Scientist: The target is archaeal prefoldin subunit beta.

Target sequence: MPNVPEDTQEKIRQLQMLEQALQQLMMQKQAFQLQLMEAETALKELGTSEEAYKILGNIMVLAKKEEVENELKDKKETTELRISALEKQEAKTREKAAALQKEVIETMRK

Starting minibinder: STPEERVRLVAELMRQLIEHLRRKKAAGELGSKFVATIEGVEPSDEQMEALEALGYVPRASVAADGTWILVAESAESIAAR

The predicted pose of the binder on its target:
């Protein structure tokens, strides 16, 4: 580390950890966004399908399309909630990183 | 149940589904598209190949809760679009 005080060096390490956390949150969000798009596609395909099936634990059933539709809608809604939670966490982490970055910049100008 | 037991149970249920579809094909009753949800286990390559042998182009994806979604549409129906 160049001529940087130790408390500023710790803040830089914390900022790097927050940036890594942001990258992980963004990757998780992208995975859920893909899963959401796949659930939406399945709902569209279900609308033109002749039959639907559920394979649950020990049974396979010929299911009513309405039952599979409701299941897929619930999974879509759950995925949307997970994405919303990740977006809230991302926003909080970005705010914390921005505040810490401002502290580091001010310290280094002194 | 253990993950290995669950895989075996799903494999048996998928075998029953594929056999049901084979009977429908032999009776001239095979539909052009179906959707299936499968709790917790990805369809195997063997199962996907069996669907292809019936004339389907199967696609499998996973929802956030680990449920697998199988969409199977006949190659003839896809080509007609």
């Amino acid at each position: 580390m160049p001529n940087v005080p130790e408390d500023t060096q710790e803040k830089i390490r914390q900022l790097q950890m927050l940036e890594q956390a942001l990258q992980q949150l963004m990757m998780q969000k992208q995975a859920f966004q893909l899963q959401l798009m796949e659930a939406e596609t399945a709902l569209k395909e279900l609308g033109t399908s002749e039959e639907a099936y559920k394979i649950l634990g020990n049974i396979m059933v010929l299911a009513k399309k309405e039952e599979v539709e409701n299941e897929l809608k619930d999974k879509k809604e759950t995925t949307e909630l997970r994405i919303s939670a990740l977006e809230k966490q991302e926003a909080k982490t970005r705010e914390k990183a921005a505040a810490l970055q401002k502290e580091v910049i001010e310290t280094m100008r002194k | 149940s253990t993950p290995e037991e669950r895989v075996r149970l799903v494999a048996e249920l998928m075998r029953q589904l594929i056999e049901h579809l084979r009977r429908k094909k032999a009776a001239g009753e095979l539909g052009s598209k179906f959707v299936a949800t499968i709790e917790g286990v990805e369809p195997s390559d063997e199962q996907m190949e069996a669907l292809e042998a019936l004339g389907y182009v199967p696609r499998a994806s996973v929802a956030a809760d680990g449920t697998w979604i199988l969409v199977a549409e006949s190659a003839e129906s896809i080509a007609a679009r």

All structures and binding effects here are model predictions, so experiments might show something different.

The first round is Gly31→Pro, at a binder loop residue that only grazes target Glu50. Does predicted binding survive intact?

Colleague: Yes, it is about the same, and the starting design remains the current lead. Proline rests against target Glu50 and Glu51. The loop seems to accept a rigid residue without profiting from the added contact.

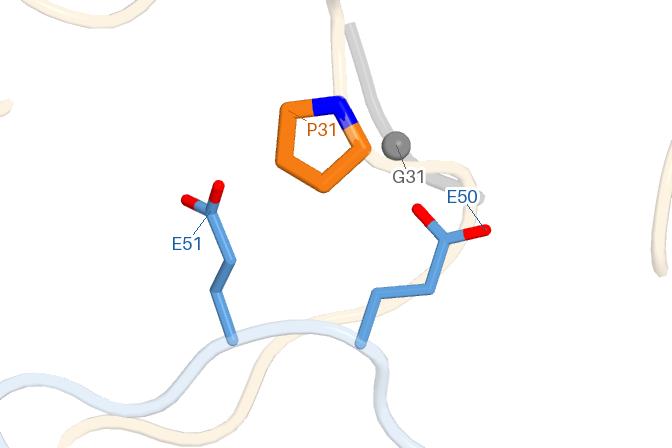
Gly31→Pro beside target Glu50 and Glu51, with the old side chain gray, the new one orange and target residues blue. The close-ups each come from a single predicted structure, whose polar contacts are dashed; the text goes by what most predictions agree on, which may be fewer bonds.

Scientist: Leu17, in the binder's first helix, lies against target Tyr53 and Met60. Is Leu17→Ile expected to enhance or reduce affinity?

Colleague: It is expected to reduce it. No reliable bound structure emerges, so the cause is uncertain. Isoleucine is similarly hydrophobic, but it branches closer to the backbone, which may suit both the helix and this patch less well.

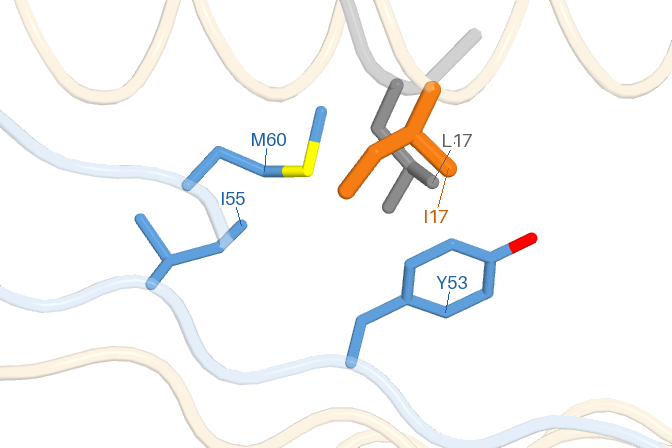
Leu17→Ile with target Tyr53, Ile55 and Met60.

Scientist: Binder Glu39 pairs backbones with target Ile55, touches Leu56 and hydrogen-bonds to the Gly57 backbone. Binder Ser61 meets target Glu38. Is predicted binding better after Glu39→Asn + Ser61→Asp?

Colleague: No, it's worse, and the variant can't be placed with confidence. Aspartate may repel target Glu38, or the shorter asparagine may fall short of Gly57. Either change could be responsible.

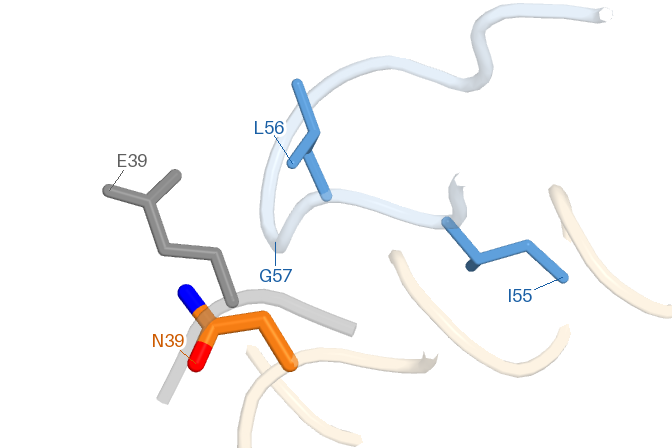
Glu39→Asn with target Ile55, Leu56 and Gly57.

Scientist: Ala36, on the binder's first strand, touches target Tyr53. Explain what Ala36→Ile does to binding.

Colleague: It impairs predicted binding. There are no dependable new contacts to inspect, but this strand pairs closely with a target strand, and a bulkier side chain may crowd Tyr53.

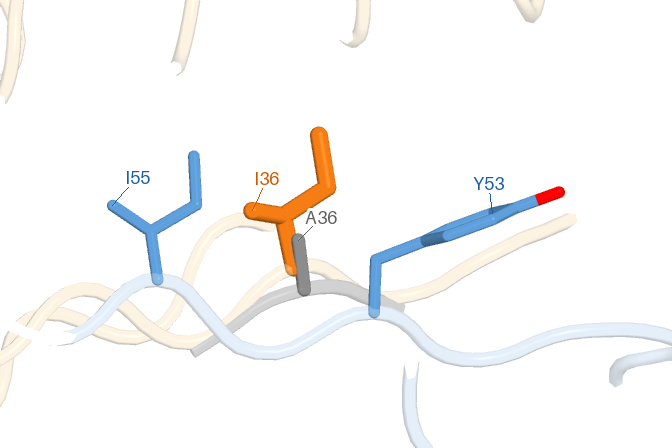
Ala36→Ile with target Tyr53 and Ile55.

Scientist: Leu9 in the binder's helix skims target Gly57 and Asn58, while Ile38 in its first strand leans on target Ile55. Is Leu9→Tyr + Ile38→Thr predicted to bind more tightly than the current lead?

Colleague: No, modelled binding is weaker, and the bound arrangement is uncertain. Threonine would give Ile55 a smaller, more polar partner, and tyrosine may be too bulky beside the target's loop. This round can't separate the two.

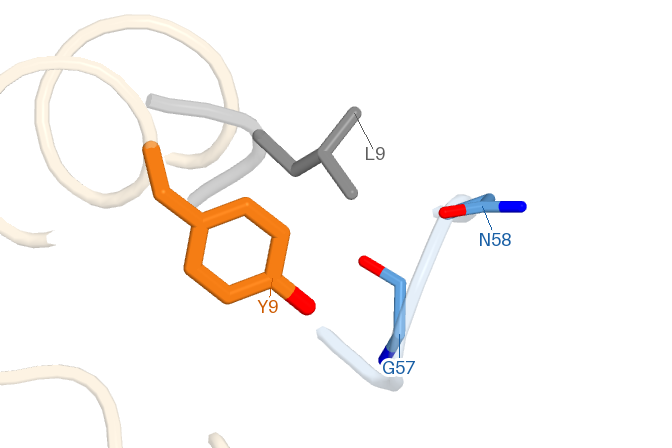
Leu9→Tyr near target Gly57 and Asn58, with the variant laid onto the earlier design's pose.

Scientist: Binder Lys33 makes a salt bridge to target Glu45, hydrogen-bonds to Thr48, touches Ser49 and pairs backbones with Glu50. Ala63, on the binder's second strand, touches target Lys75. Does binding survive Lys33→Glu + Ala63→Glu intact?

Colleague: No, it is predicted to weaken greatly, leaving no trustworthy complex. Reversing the charge at position 33 probably turns attraction to Glu45 into repulsion, though the other glutamate may contribute.

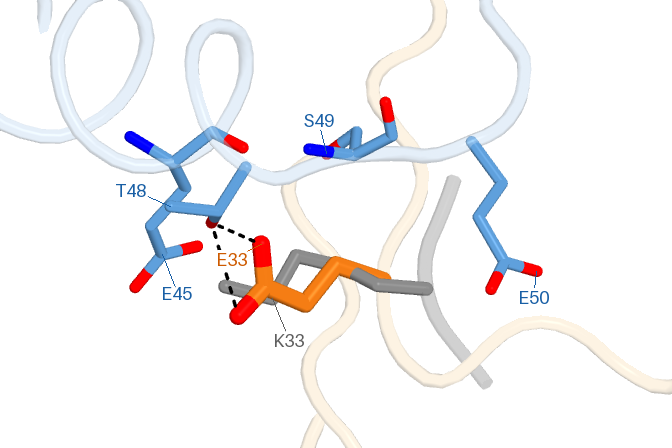
Lys33→Glu with target Glu45, Thr48, Ser49 and Glu50.

Scientist: Ala36→Ile + Ser61→Glu alters binder residues that touch target Tyr53 and Glu38, respectively. Is that expected to be affinity-enhancing or affinity-reducing?

Colleague: Reducing is the expectation, again without a reliable structure. Ala36→Ile is already unfavorable alone, so although glutamate could repel target Glu38, we can't tell whether it adds a penalty.

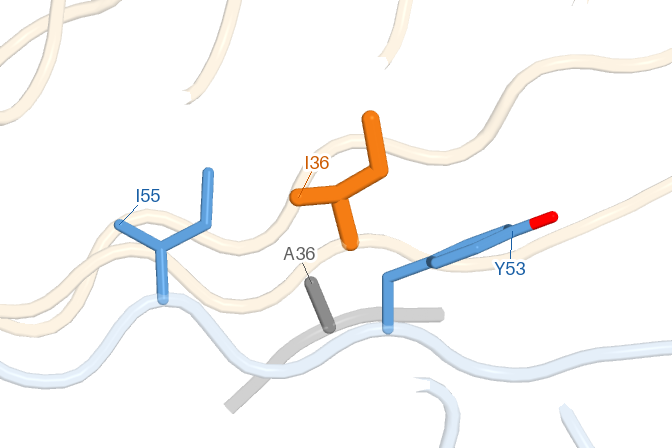
Ala36→Ile beside target Tyr53 and Ile55.

Scientist: Lys33→Tyr replaces only the binder lysine that bridges to target Glu45. Is predicted binding better, or not?

Colleague: It's far worse. The new contacts can't be established, but this isolates position 33 as important. Tyrosine can hydrogen-bond yet carries no positive charge, so losing the salt bridge is a plausible cause.

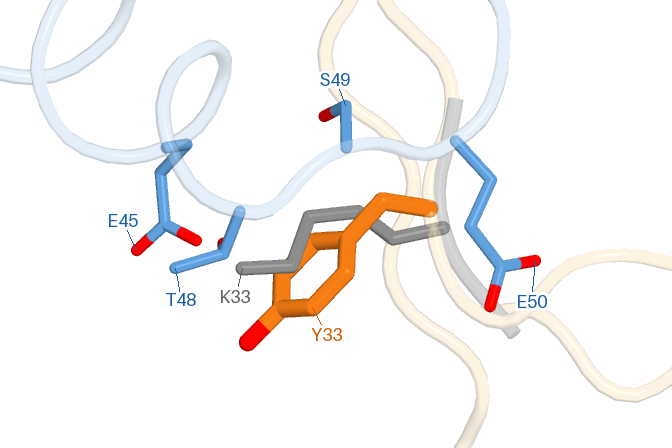
Lys33→Tyr with target Glu45, Thr48, Ser49 and Glu50.

Scientist: Still on the starting design, binder Val35 touches target Leu46 and pairs backbones with Glu51 and Tyr53, while binder Ala63 meets target Lys75. Explain what Val35→Leu + Ala63→Thr does.

Colleague: It greatly enhances predicted binding, and this variant becomes the current lead. Both residues keep their partners. Binder Ala64 gains packing against target Gln35, while binder Thr37 and Ile69 lose contact with target Glu71 and Leu72, respectively. Those shifts don't explain so large a gain. Leucine may fill the space beside Leu46 better, but neither change can be credited alone.

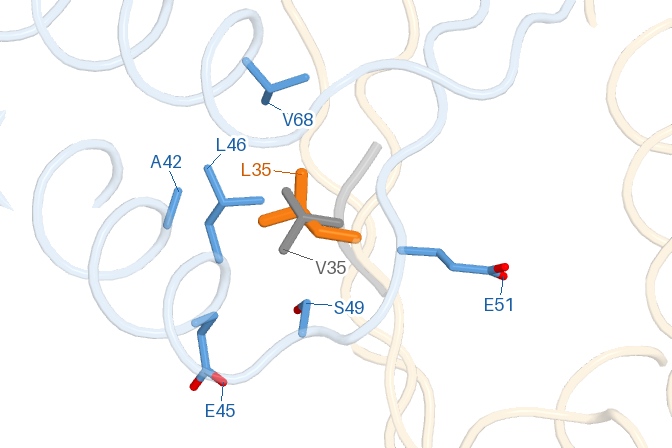
Val35→Leu among target Ala42, Glu45, Leu46, Ser49, Glu51 and Val68.

Scientist: Val71, on the binder's third strand, sits against target Glu45. Does the Val71→Lys variant bind more tightly than the current lead?

Colleague: No, computed binding is much weaker, with no convincing placement. Lysine near glutamate looks attractive, but binder Lys33 and Arg59 already engage Glu45. Another long, positive side chain may crowd or repel them.

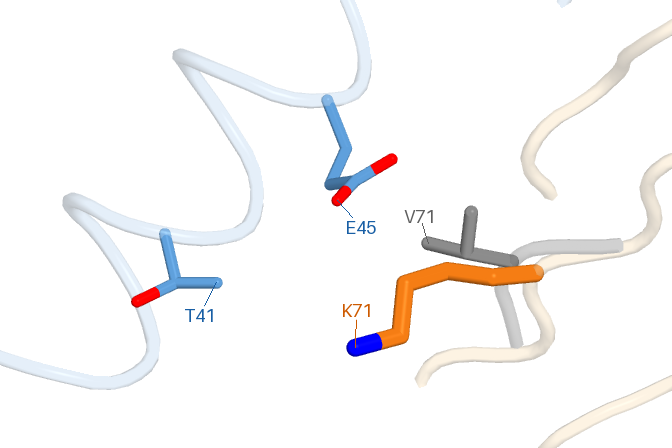
Val71→Lys with target Thr41 and Glu45.

Scientist: Binder Leu35 lies against target Leu46, in the middle of the strand pairing. Does binding survive Leu35→Arg intact?

Colleague: No, it weakens sharply in the prediction. Without a dependable structure, I can only infer that a large, charged group fits poorly against this hydrophobic spot.

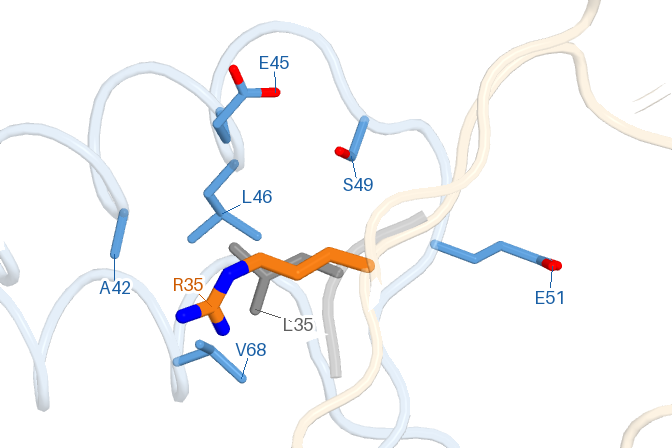
Leu35→Arg among target Ala42, Glu45, Leu46, Ser49, Glu51 and Val68.

Scientist: Binder Glu39 contacts target Ile55, Leu56 and Gly57, and Thr67 on the binder's third strand hydrogen-bonds to target Lys75. Is Glu39→Gln + Thr67→Tyr expected to enhance or reduce affinity?

Colleague: It is expected to reduce it. Glutamine keeps only the backbone pairing with Ile55, and tyrosine gives up Lys75 to just brush target Glu71. Other contacts shift too, with binder Thr63 also leaving Lys75. Lost hydrogen bonds at either changed site could account for the decline.

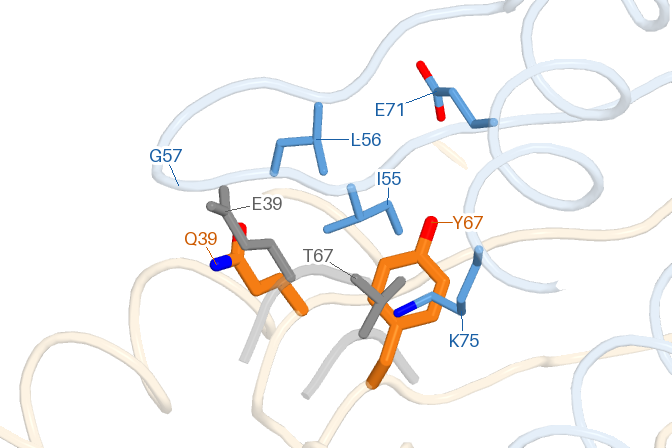
Glu39→Gln + Thr67→Tyr with target Ile55, Leu56, Gly57, Glu71 and Lys75.

Scientist: In the current lead, binder Thr63 touches target Lys75. Is predicted binding better after Thr63→Leu?

Colleague: Better, yes, so the current lead now carries Leu35 and Leu63. The new leucine settles against target Glu38 and Ala39 instead of Lys75. Its longer nonpolar side chain probably covers a part of that helix that threonine can't reach.

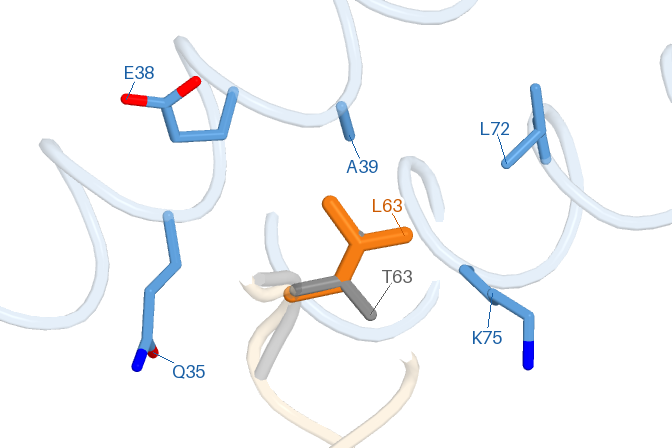
Thr63→Leu among target Gln35, Glu38, Ala39, Leu72 and Lys75.

Scientist: Binder Leu35 now touches both Ala42 and Leu46 of the target. Explain what Leu35→Ser does to binding.

Colleague: It severely impairs modelled binding. Serine keeps the backbone pairing and adds a hydrogen bond to target Ser49, but loses the packing against Ala42 and Leu46. Binder Leu63 also slips off target Glu38. Together with the arginine result, this suggests position 35 needs nonpolar bulk, which a new hydrogen bond doesn't replace.

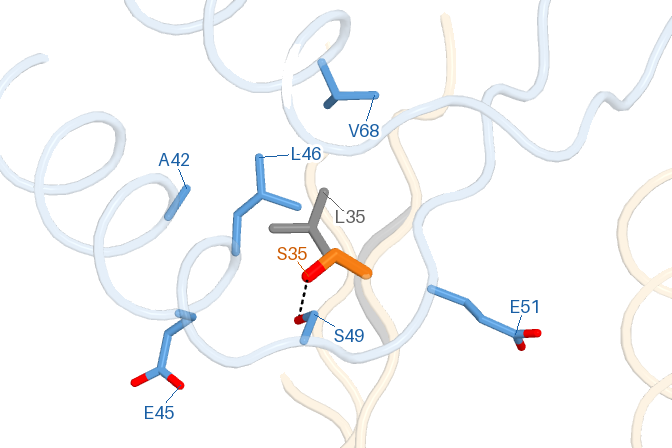
Leu35→Ser among target Ala42, Glu45, Leu46, Ser49, Glu51 and Val68.

Scientist: Binder Leu17 rests on target Tyr53 and Met60, and binder Lys33 still bridges to target Glu45. Does Leu17→Phe + Lys33→Tyr bind more tightly than the current lead?

Colleague: No, predicted binding is far weaker. Phenylalanine adds contact with target Ile55, but binder His20 loses target Tyr53 and binder Leu13 loses target Met60, perhaps because the ring displaces the helix. Tyr33 keeps a hydrogen bond to target Thr48 but lacks the salt bridge. Lys33→Tyr is very costly alone in the starting design, so phenylalanine's share is unclear.

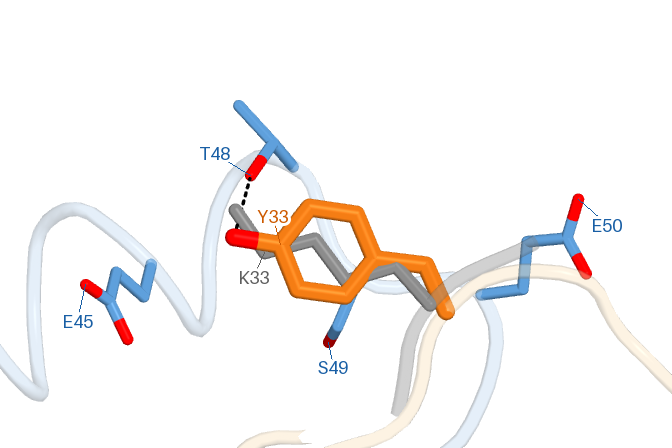
Lys33→Tyr beside target Glu45, Thr48, Ser49 and Glu50.

Scientist: Leu13, in the binder's helix, contacts target Ile55, Asn58, Ile59 and Met60. Does binding survive Leu13→Ala intact?

Colleague: Yes, it is predicted to be about the same, and the current lead keeps Leu13. Alanine retains those partners except Met60. Binder Val10 reaches target Ile55, and binder Gln16 hydrogen-bonds to the target backbone at Asn58 and Met60, although binder Glu39 loses its bond to target Gly57. Neighbors may be compensating for the smaller side chain.

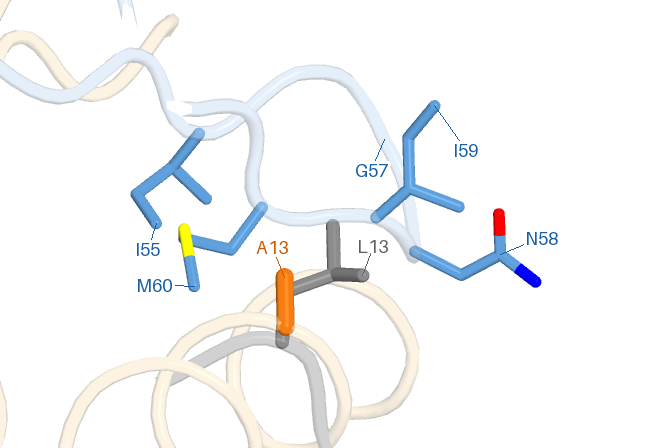
Leu13→Ala with target Ile55, Gly57, Asn58, Ile59 and Met60.

Scientist: Which design ranks best overall?

Colleague: The one carrying Val35→Leu + Ala63→Leu relative to the start. Its predicted binding is far better, and its interface is modelled with confidence.

Its sequence: STPEERVRLVAELMRQLIEHLRRKKAAGELGSKFLATIEGVEPSDEQMEALEALGYVPRASVLADGTWILVAESAESIAAR

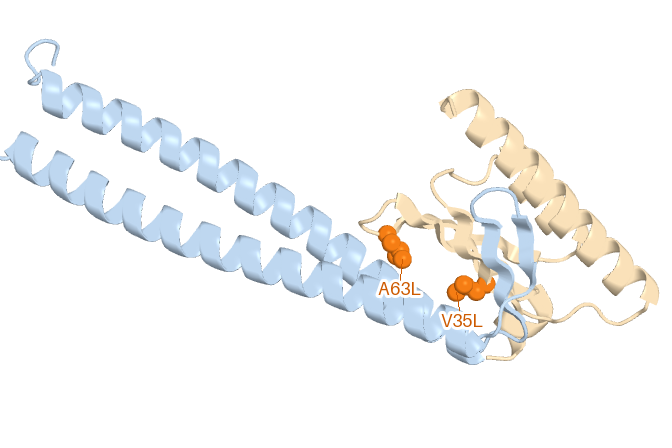
The whole final complex, with the target pale blue, the binder pale orange and the changed side chains, Leu35 and Leu63, as orange spheres.

Scientist: So what does this target want from a binder?

Colleague: The predictions favor a binder strand, residues 33 to 39, pairing backbones with the target from Glu50 to Ile55. Along it, they prefer lysine at 33 for target Glu45, leucine at 35 for target Ala42 and Leu46, and a small alanine at 36 beside target Tyr53. Elsewhere they favor leucine at 63 against target Glu38 and Ala39, and leucine at 17 against target Tyr53 and Met60. Binder positions 31 and 13 tolerate proline and alanine, respectively.

They argue against removing the positive charge at 33, placing charged or small polar residues at 35, adding bulk at 36, or putting lysine at 71. Keeping binder Leu9, Ile38, Glu39 and Thr67 and avoiding acids at 61 and 63 also looks prudent, though that evidence comes only from paired changes.